Reading an antibody interface on a bacterial cupin domain

The target is a bacterial cupin type-2 domain-containing protein: MNTHSTIASDHCMIPVIKSPEDYQVFRITPQDTNRLAIVFDTSMADDSLTVCVEIFDPGGSTPTHRHNFALEMFFILKGEGLAVCDGKDIPLHPGDSLLVRPTGIHEIRNIGKSRLYAICFMVPNEDFSELICNGVRETLDEEDLQVLRGFKY

The starting binder is an antibody Fv, made of VH and VL: VH: QVQLPESGPRLVKPSETLSLTCSVSGESINKKGVSWTWIRQHPGKGLEWIGNILRKGYAQYSPSLKTRLTISIDTSKNQFYLRLNSATAADTAVYYCAREGTIIISRYVMNDLMDVWGQGTTVTVSS VL: DIVMTQSPLSLPVTPGEPASISCRSSQSLLLTEPYNIVDWYLQKPGQSPQLLIYLASKRFSGVPDRFSGSGSGTYFTLKISRVEAEDVGVYYCMQGLRLPYTFGQGTKVEIK

Here is the predicted structure of the unmutated complex.
């Protein structure tokens, strides 16, 4: 039963809210040095986007990779990172945003002594949510939650 | 068996719009993990990638054609389309549609390989 | 755009003998070790192209093991260990690392 007519319900769009306690967390493979905490996946946003928090162990990194269609943005919450983009090294500090265009070859490294936290947006999803969710389940610990809930002043 | 027949006019006059349809049979065009692709082959020359489109309508175009080119998709008809405005003799070619399949590299998924091709349709741009 | 340059452009062969086709790219096609984003296609006379090799060296499903691919960085090779009559046609390399995807000029393989 369709509800095109539920387009009328689309006029009253209800927001979706997720708190850090609700994030499902994964490593894509057991050997990975980063965890991905899913904020919004395809169940909430169709194939339009994926939002996750990437949490890098000290010395951790993504593999070098690229996406065919997706724009990928990283916003640095905490820690010290290095983006290696098409052979160029770009330091990443809290508050920095990095945009990688489709087919841009990139790798993100944690070059600090503590965990690196970044919010990652993929637009469109391009099967990223599915890749993450097929990984090894992990959890957020108290250190992660303090970062994601913000610091008390 | 997945098939990708191309259809459309075989003769187009200069300055007119070249329009082609690719009809997907044997699977849904709404399949995850693939993109739907147009490739052409000029007389006596090699293959040229033109552009592709995802099931949700995100399209990519060859820079050389981008200003004249539109690729679109209609999942309800299981078809995707090529429109090339302001045709010239240089657009005379065999046009193929293809499915661009998925490969997994390490822990990331990417599209790369054209694993299913249509039979091709010849379009001539001539007065 | 990444330019793909094939050699030779014409390759007459005798059935049963080996054949080799090279492809050089204007930029490295290495994504991350060992993955080079290079495909090889064969277009038999009167037919659409068909995929033979992807990721520089992996045979696509149903492709005979007499076909092999190799190379890294900017130089890639397709080899046919024992050419058969059905292997005639035009061979194309393609890079899929960066848009626009680009093909080599083609190598026409034909029986002497």
């Amino acid at each position: 039963m369709n509800t095109h007519s539920t387009i009328a319900s689309d006029h009253c769009m209800i927001p979706v809210i997720k708190s850090p306690e609700d994030y499902q967390v994964f490593r894509i493979t057991p050997q990975d040095t980063n965890r991905l905490a899913i904020v919004f996946d395809t169940s909430m946003a169709d194939d339009s986007l994926t939002v996750c928090v990437e949490i890098f162990d000290p010395g951790g990194s993504t593999p070098t990779h690229r996406h065919n269609f997706a724009l990928e943005m990283f916003f640095i919450l905490k820690g010290e990172g290095l983006a290696v983009c098409d052979g160029k090294d770009i330091p990443l500090h809290p508050g920095d945003s990095l945009l990688v265009r489709p087919t841009g070859i990139h790798e993100i490294r944690n070059i600090g002594k503590s965990r690196l936290y970044a919010i990652c947006f993929m637009v469109p999803n391009e099967d990223f949510s599915e890749l993450i969710c097929n990984g090894v389940r992990e959890t957020l610990d108290e250190e992660d939650l303090q970062v994601l809930r913000g610091f008390k002043y | 068996q997945v098939q990708l027949p191309e259809s459309g006019p075989r003769l187009v006059k200069p300055s007119e719009t070249l329009s082609l349809t690719c009809s997907v049979s044997g699977e849904s065009i709404n399949k995850k993990g693939v993109s739907w692709t147009w490739i052409r082959q000029h007389p006596g020359k090699g293959l040229e990638w033109i552009g592709n489109i995802l099931r949700k309508g995100y399209a990519q175009y060859s820079p050389s054609l981008k200003t004249r080119l539109t690729i679109s998709i209609d999942t309800s008809k299981n078809q995707f389309y090529l429109r090339l405005n302001s045709a010239t003799a240089a657009d005379t070619a065999v046009y193929y549609c293809a499915r661009e399949g998925t490969i997994i590299i390490s822990r990331y998924v990417m599209n790369d390989l054209m694993d299913v091709w249509g039979q091709g349709t010849t379009v001539t741009v001539s007065s | 755009d990444i330019v793909m340059t094939q050699s030779p452009l014409s390759l007459p062969v005798t059935p049963g003998e080996p054949a080799s086709i090279s492809c050089r790219s204007s930029q490295s096609l290495l994504l991350t070790e060992p993955y080079n984003i290079v495909d090889w296609y064969l277009q038999k006379p009167g037919q659409s192209p068909q995929l033979l090799i992807y990721l520089a060296s992996k045979r696509f499903s149903g492709v005979p093991d007499r076909f092999s691919g190799s190379g890294s960085g900017t130089y890639f090779t397709l080899k046919i260990s024992r050419v058969e009559a059905e292997d005639v046609g035009v061979y194309y390399c393609m890079q899929g690392l960066r848009l626009p995807y680009t093909f080599g000029q083609g190598t026409k393989v034909e029986i002497k």

The site is mostly loops. In the middle, target H65, R66, N68 and F69 meet the second and third CDRs of VH and the first and third of VL. Target D46, D47 and E130 form an acidic flank facing VH, while I28, D32, P63 and L131 receive the tip of CDR-H3. VL covers target D86, T103 and I105.

Numbering runs sequentially along each chain, and binder residues carry a VH or VL label. Each design is compared with the incumbent, the best so far. All structures and changes in binding are computed, and none has been checked by experiment.

The first design replaces L with F at position 97 of VL, in CDR-L3, where leucine touches target I105 and its backbone hydrogen-bonds to R66. The replacement is predicted to be harmless, but brings no gain and is not kept. Phenylalanine makes the same contacts, and the backbone bond presumably cares little which of the two side chains is attached.

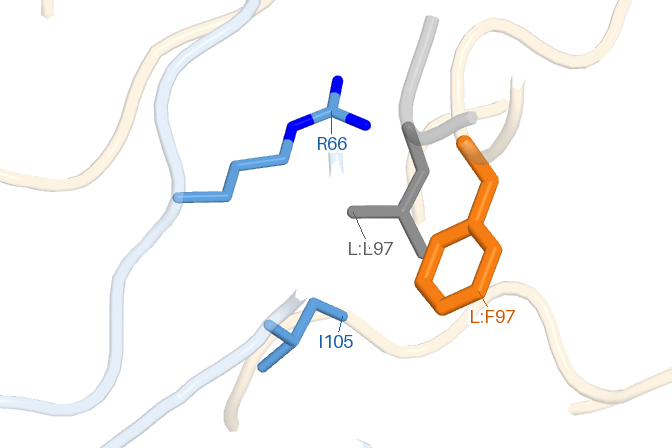
VL L to F at position 97 near target R66 and I105, with the old side chain gray, the new one orange and target residues blue. Only one of the repeated predictions is pictured each time, with dashes for its possible hydrogen bonds; the text goes by what most predictions agree on, which may be fewer bonds.

Next comes L to H at position 31 of VL, a CDR-L1 leucine lying against target H65 and I105. Computed binding goes down. The model cannot place this binder with confidence, so there are no new contacts to interpret, though a polar ring may be a poor substitute for leucine beside I105.

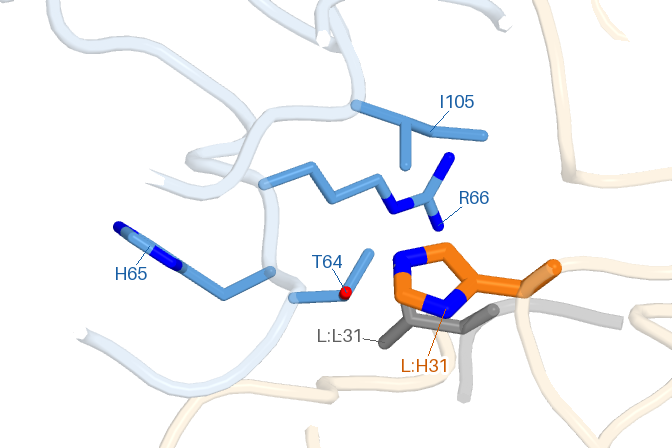
VL L to H at position 31, with target T64, H65, R66 and I105.

In CDR-H2, L to Y at position 54 of VH changes a residue that touches only target F69. The modelled interface improves, and this becomes the incumbent. Tyrosine keeps F69, reaches P124 and E126, and hydrogen-bonds to the E126 backbone, while VH R55 gains a salt bridge to target D127. The longer reach plausibly helps in this setting, although CDR-H3 gives up some contacts.

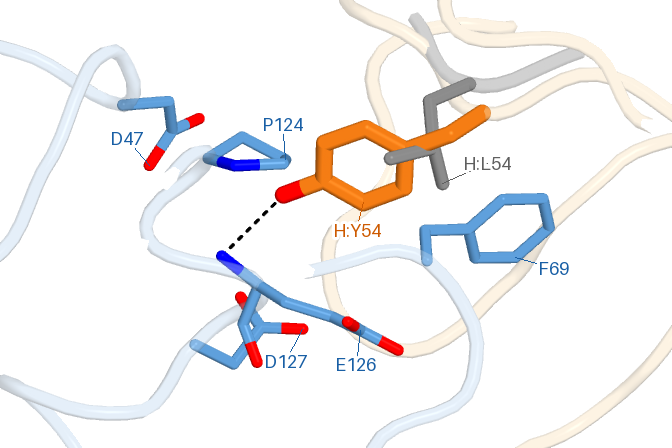
VH L to Y at position 54, with target D47, F69, P124, E126 and D127.

Two residues along, K to T at position 56 of VH replaces a lysine that pairs with target D46 and leans on D47. This is predicted to be very harmful. Threonine still touches D47 but cannot form the salt bridge, which probably matters in the pose this incumbent adopts.

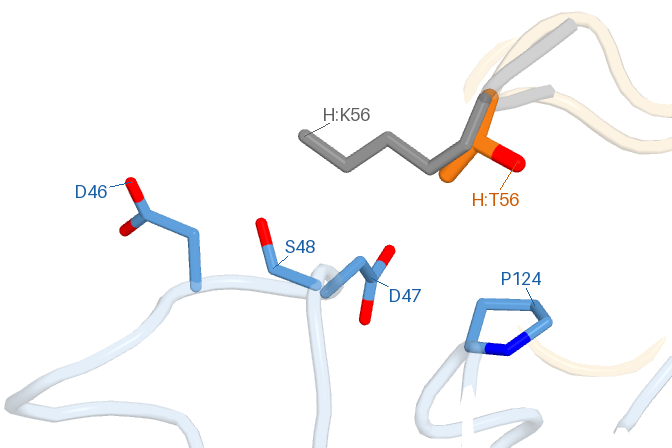
VH K to T at position 56, with target D46, D47, S48 and P124.

The next design makes three replacements in CDR-H3 of VH: T to K at position 102, R to P at position 107 and D to L at position 112. The threonine has no lasting contact, the arginine touches target I28 and P63 and pairs with E54, and the aspartate hydrogen-bonds to N68. Computed binding goes up, and all three are carried forward.

The pose shifts. VH K102 forms a salt bridge with target D127, VH P107 rests on I28 and T29, and VH L112 covers N68 and F69. A positive charge facing the acidic flank and nonpolar groups against nonpolar ones both make sense, but the credit cannot be divided among them.

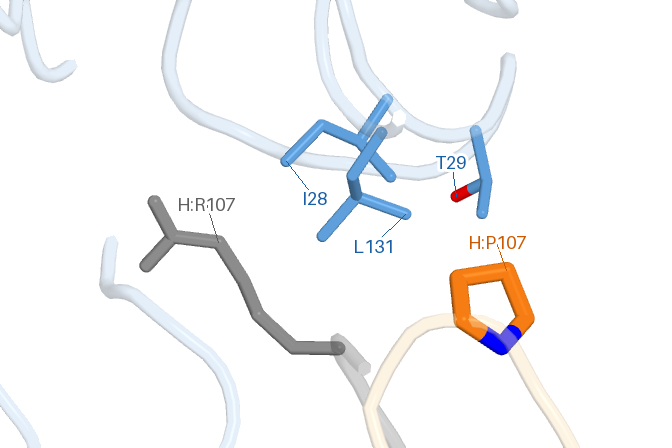
VH R to P at position 107, with the old binder laid onto the new pose, beside target I28, T29 and L131.

Another design combines Y to F at position 108 and L to I at position 112 of VH with L to I at position 97 of VL. The tyrosine sits on target I28, D32 and P63 and hydrogen-bonds to D32; the VH leucine touches N68 and F69, and the VL leucine R66 and I105. The modelled interface deteriorates. Without its hydroxyl, the ring loses D32, although it picks up H65. The isoleucines lose F69 and R66 respectively, perhaps because they branch closer to the backbone. Any of these losses could contribute.

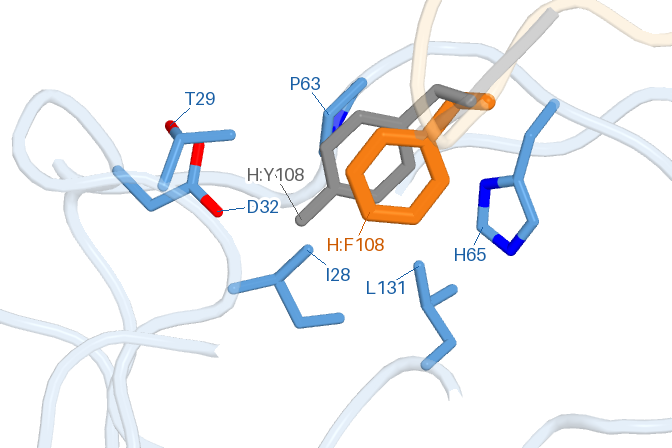
VH Y to F at position 108, with target I28, D32, P63, H65 and L131.

G to M at position 33 of VH adds a side chain at a CDR-H1 position with no persistent target contact. Computed binding goes down. Methionine touches target D127 and its backbone hydrogen-bonds there, and other polar contacts appear nearby. However, VH Y108 loses D32 and VL L99 loses its backbone bond to T103. The extra bulk may unsettle the fit across the site.

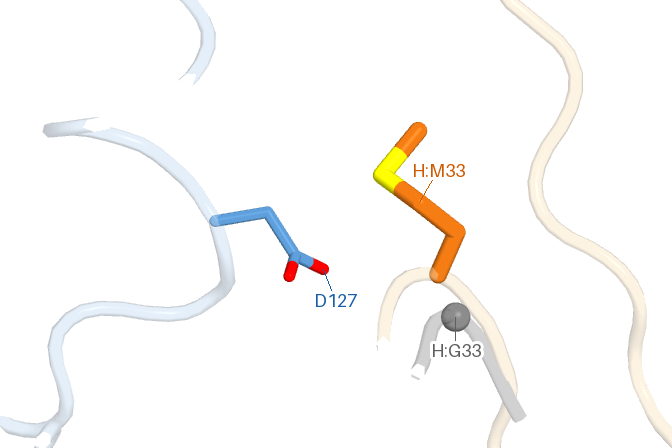
VH G to M at position 33, beside target D127.

Three VH replacements follow: K to T at position 32, N to D at position 52 and Y to E at position 58. The lysine pairs with target E130, the asparagine touches F69 and the tyrosine lies on P124. The combination is predicted to be harmful. Threonine loses E130 and only grazes D127, while the two new acids keep their predecessors' partners. Removing one positive charge and adding two negative ones probably suits this acidic surface badly.

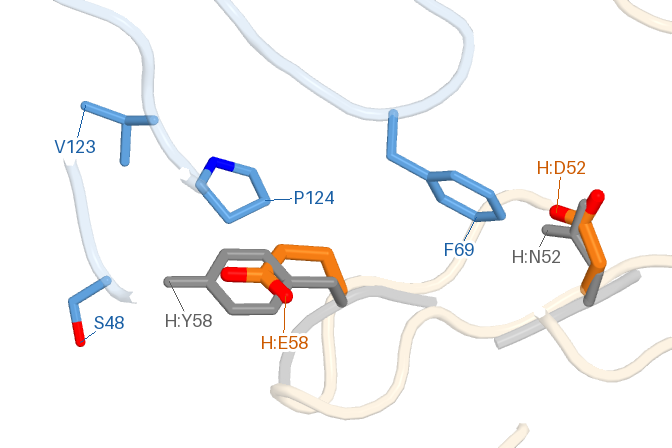
VH Y to E at position 58 and N to D at position 52, with target S48, F69, V123 and P124.

The next design, also in VH, has Y to L at position 54, K to T at position 56 and G to E at position 101. The tyrosine now hydrogen-bonds to target D47 and touches F69, P124 and E126; neither the lysine nor the glycine holds a steady contact. The modelled interface improves, and the three replacements pass into the incumbent.

Leucine touches only F69, threonine meets D47, and glutamate finds no regular partner, though VL R98 gains target T103. These contacts do not readily explain the gain. The threonine that was so costly earlier may be acceptable now because the lysine had already lost its D46 salt bridge after the pose shifted.

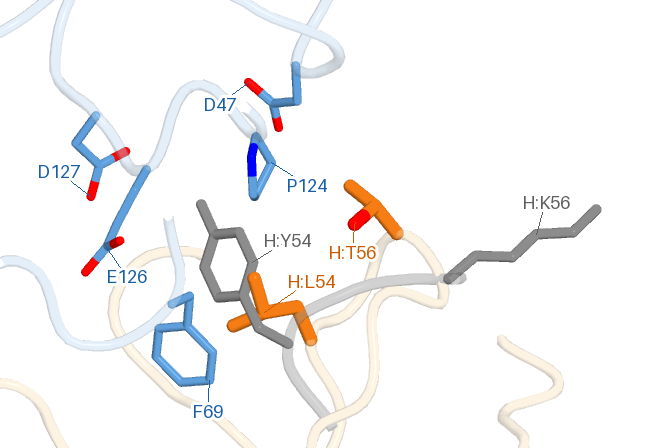
VH Y to L at position 54 and K to T at position 56, with target D47, F69, P124, E126 and D127.

P to Y at position 107 of VH is then tried with R to M at position 98 and L to Q at position 99 of VL. The proline touches target I28, T29 and L131. The arginine pairs with D86 and lies along T103 and I105, and the leucine covers P102 and T103, with a backbone bond to T103. Computed binding goes down sharply. Tyrosine retains I28 and L131, but methionine has no stable contact and glutamine merely brushes N68. The loosened grip of CDR-L3 is the likeliest cause, though it is not tested separately.

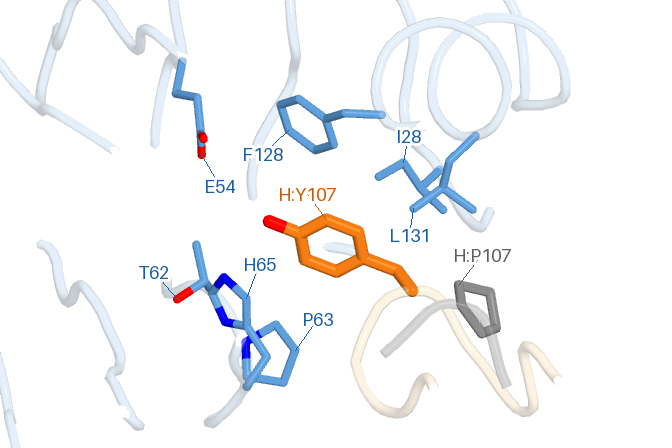
VH P to Y at position 107, with target I28, P63, H65, F128 and L131.

Another design takes L to Y at position 54 and Y to T at position 58 of VH, with Y to F at position 101 of VL. The leucine touches target F69. The VH tyrosine touches F69 and P124 and bonds to the F69 backbone, and the VL tyrosine bonds to N68 and touches T103. Computed binding is essentially unchanged, so the incumbent stays. VH Y54 bonds to D47 and regains P124 and E126, while VH T58 keeps only P124 and VL F101 only T103. Gains and losses may cancel.

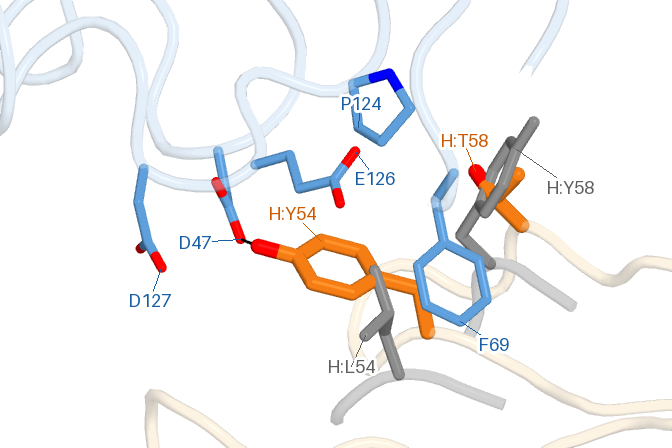
VH L to Y at position 54 and Y to T at position 58, with target D47, F69, P124, E126 and D127.

M to N at position 110 of VH alters a CDR-H3 residue whose contact is a backbone hydrogen bond to target R66. It is predicted to be harmless, without displacing the incumbent. Asparagine bonds to N68 instead, and VL Y101 loses its own bond to N68, which looks like an even trade.

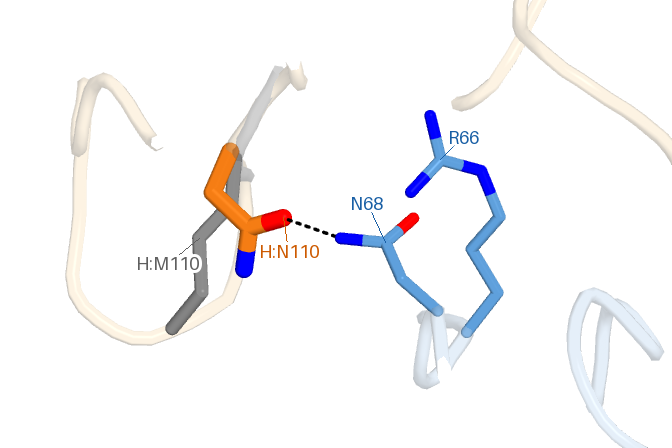
VH M to N at position 110, with target R66 and N68.

The following design has L to Y at position 54, Q to N at position 60 and I to L at position 105, all in VH. The leucine and glutamine both touch target F69, the glutamine also bonds to the N68 backbone, and the isoleucine makes no regular contact. The modelled interface holds level, and nothing is adopted. Tyrosine again spreads over D47, P124 and E126, the shorter asparagine keeps the N68 bond but loses F69, and VH L105 remains free. More contacts at position 54 evidently do not guarantee a better design.

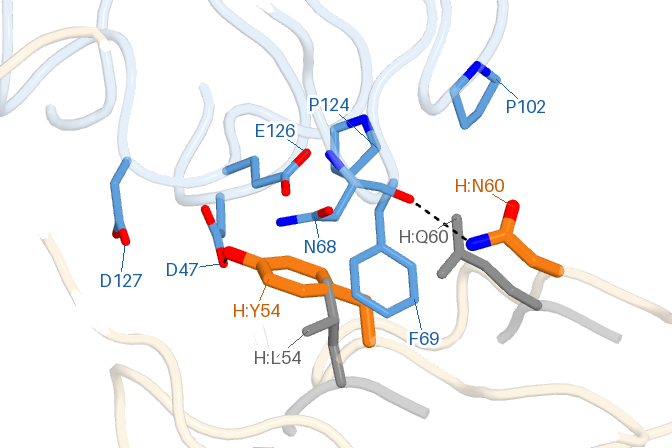
VH L to Y at position 54 and Q to N at position 60, with target D47, N68, F69, P124 and E126.

Next are R to G at position 55 and Y to G at position 58 of VH, with R to E at position 98 of VL. The VH arginine pairs with target D47, the tyrosine holds F69 and P124, and the VL arginine pairs with D86 beside T103 and I105. The set is predicted to be severely harmful. The glycines leave little more than a glancing contact with F69, and glutamate puts a negative charge next to D86. Two lost salt bridges, lost packing and likely repulsion could all contribute.

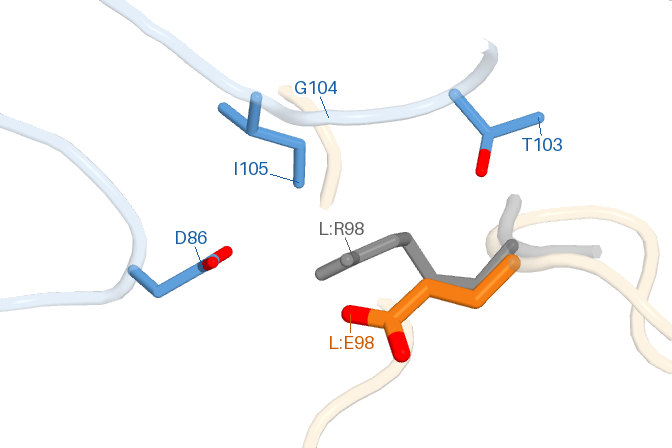
VL R to E at position 98, with target D86, T103, G104 and I105.

A further VH design carries K to R at position 32, Y to T at position 58 and M to R at position 110. The old residues respectively pair with target E130, hold F69 and P124, and bond through the backbone to R66. Computed binding hardly moves, and the incumbent stands. VH R32 reaches D47 and D127 as well as E130, VH T58 keeps only P124, and VH R110 preserves the backbone bond. The added salt bridges may offset the loss of F69, or may simply be worth little on an exposed surface.

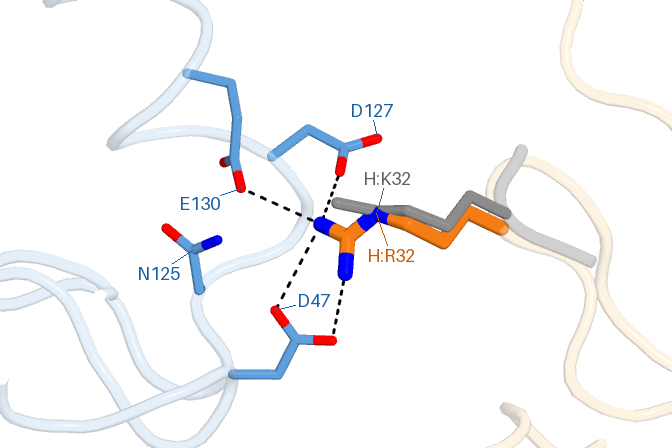
VH K to R at position 32, with target D47, N125, D127 and E130.

Also in VH, T to S at position 56 is combined with M to Q at position 110 and L to I at position 113. The threonine touches target D47, the methionine backbone bonds to R66, and the leucine has no settled contact. These replacements are predicted to be harmless but are not retained. Serine lets go of D47, glutamine keeps the backbone bond, and isoleucine stays clear of the target. These side chains seem to carry little of the interface in this pose.

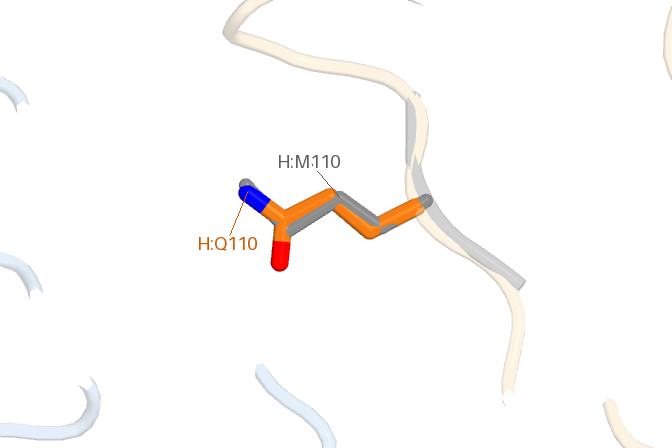
VH M to Q at position 110, with no target residue near enough to draw.

N to L at position 111 and L to D at position 112 of VH are tried with L to H at position 31 of VL. The asparagine only skims target R66, the VH leucine covers N68 and F69, and the VL leucine touches H65 and I105. The modelled interface deteriorates greatly. VH L111 scarcely reaches N68, VH D112 bonds to N68 but gives up F69, and VL H31 leaves both former partners for R66. Losing two nonpolar contacts is a plausible reason, consistent with the earlier result for that histidine alone.

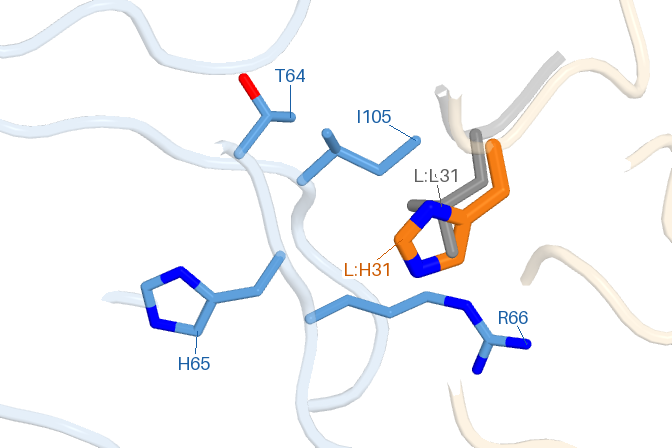
VL L to H at position 31, with target T64, H65, R66 and I105.

The best design overall is the incumbent established when leucine returned to VH position 54: VH: QVQLPESGPRLVKPSETLSLTCSVSGESINKKGVSWTWIRQHPGKGLEWIGNILRTGYAQYSPSLKTRLTISIDTSKNQFYLRLNSATAADTAVYYCAREEKIIISPYVMNLLMDVWGQGTTVTVSS VL: DIVMTQSPLSLPVTPGEPASISCRSSQSLLLTEPYNIVDWYLQKPGQSPQLLIYLASKRFSGVPDRFSGSGSGTYFTLKISRVEAEDVGVYYCMQGLRLPYTFGQGTKVEIK

It differs from the start only in VH: K to T at position 56, G to E at position 101, T to K at position 102, R to P at position 107 and D to L at position 112. Its computed binding is far better than that of the start, and its interface is modelled with confidence.

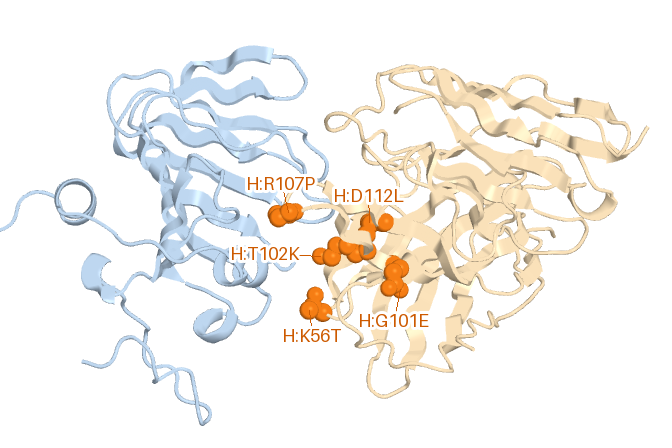
The whole final complex, with the target pale blue, the binder pale orange and side chains that differ from the start as orange spheres.

For this target, the predictions favor a nonpolar center with positive charges around it. Target F69 is covered by VH L54, Y58 and L112, and target I105 by VL L31 and L97. At the CDR-H3 tip, VH P107 and Y108 cover I28, with the tyrosine hydroxyl available to D32. VL L99 supplies a nonpolar side chain for P102 and T103. Around these, VH K32, R55 and K102 meet target E130, D47 and D127, and VL R98 meets D86. Much of this evidence comes from combined replacements, so the pattern is firmer than any single assignment.

The predictions leave room for variation at VH 110 and allow leucine or tyrosine at VH 54, while the value of lysine at VH 56 appears to depend on the pose. They argue against histidine at VL 31, a bulky methionine at VH 33, and combinations that strip the charge from VL 98 or turn acidic side chains toward the target's own carboxylates.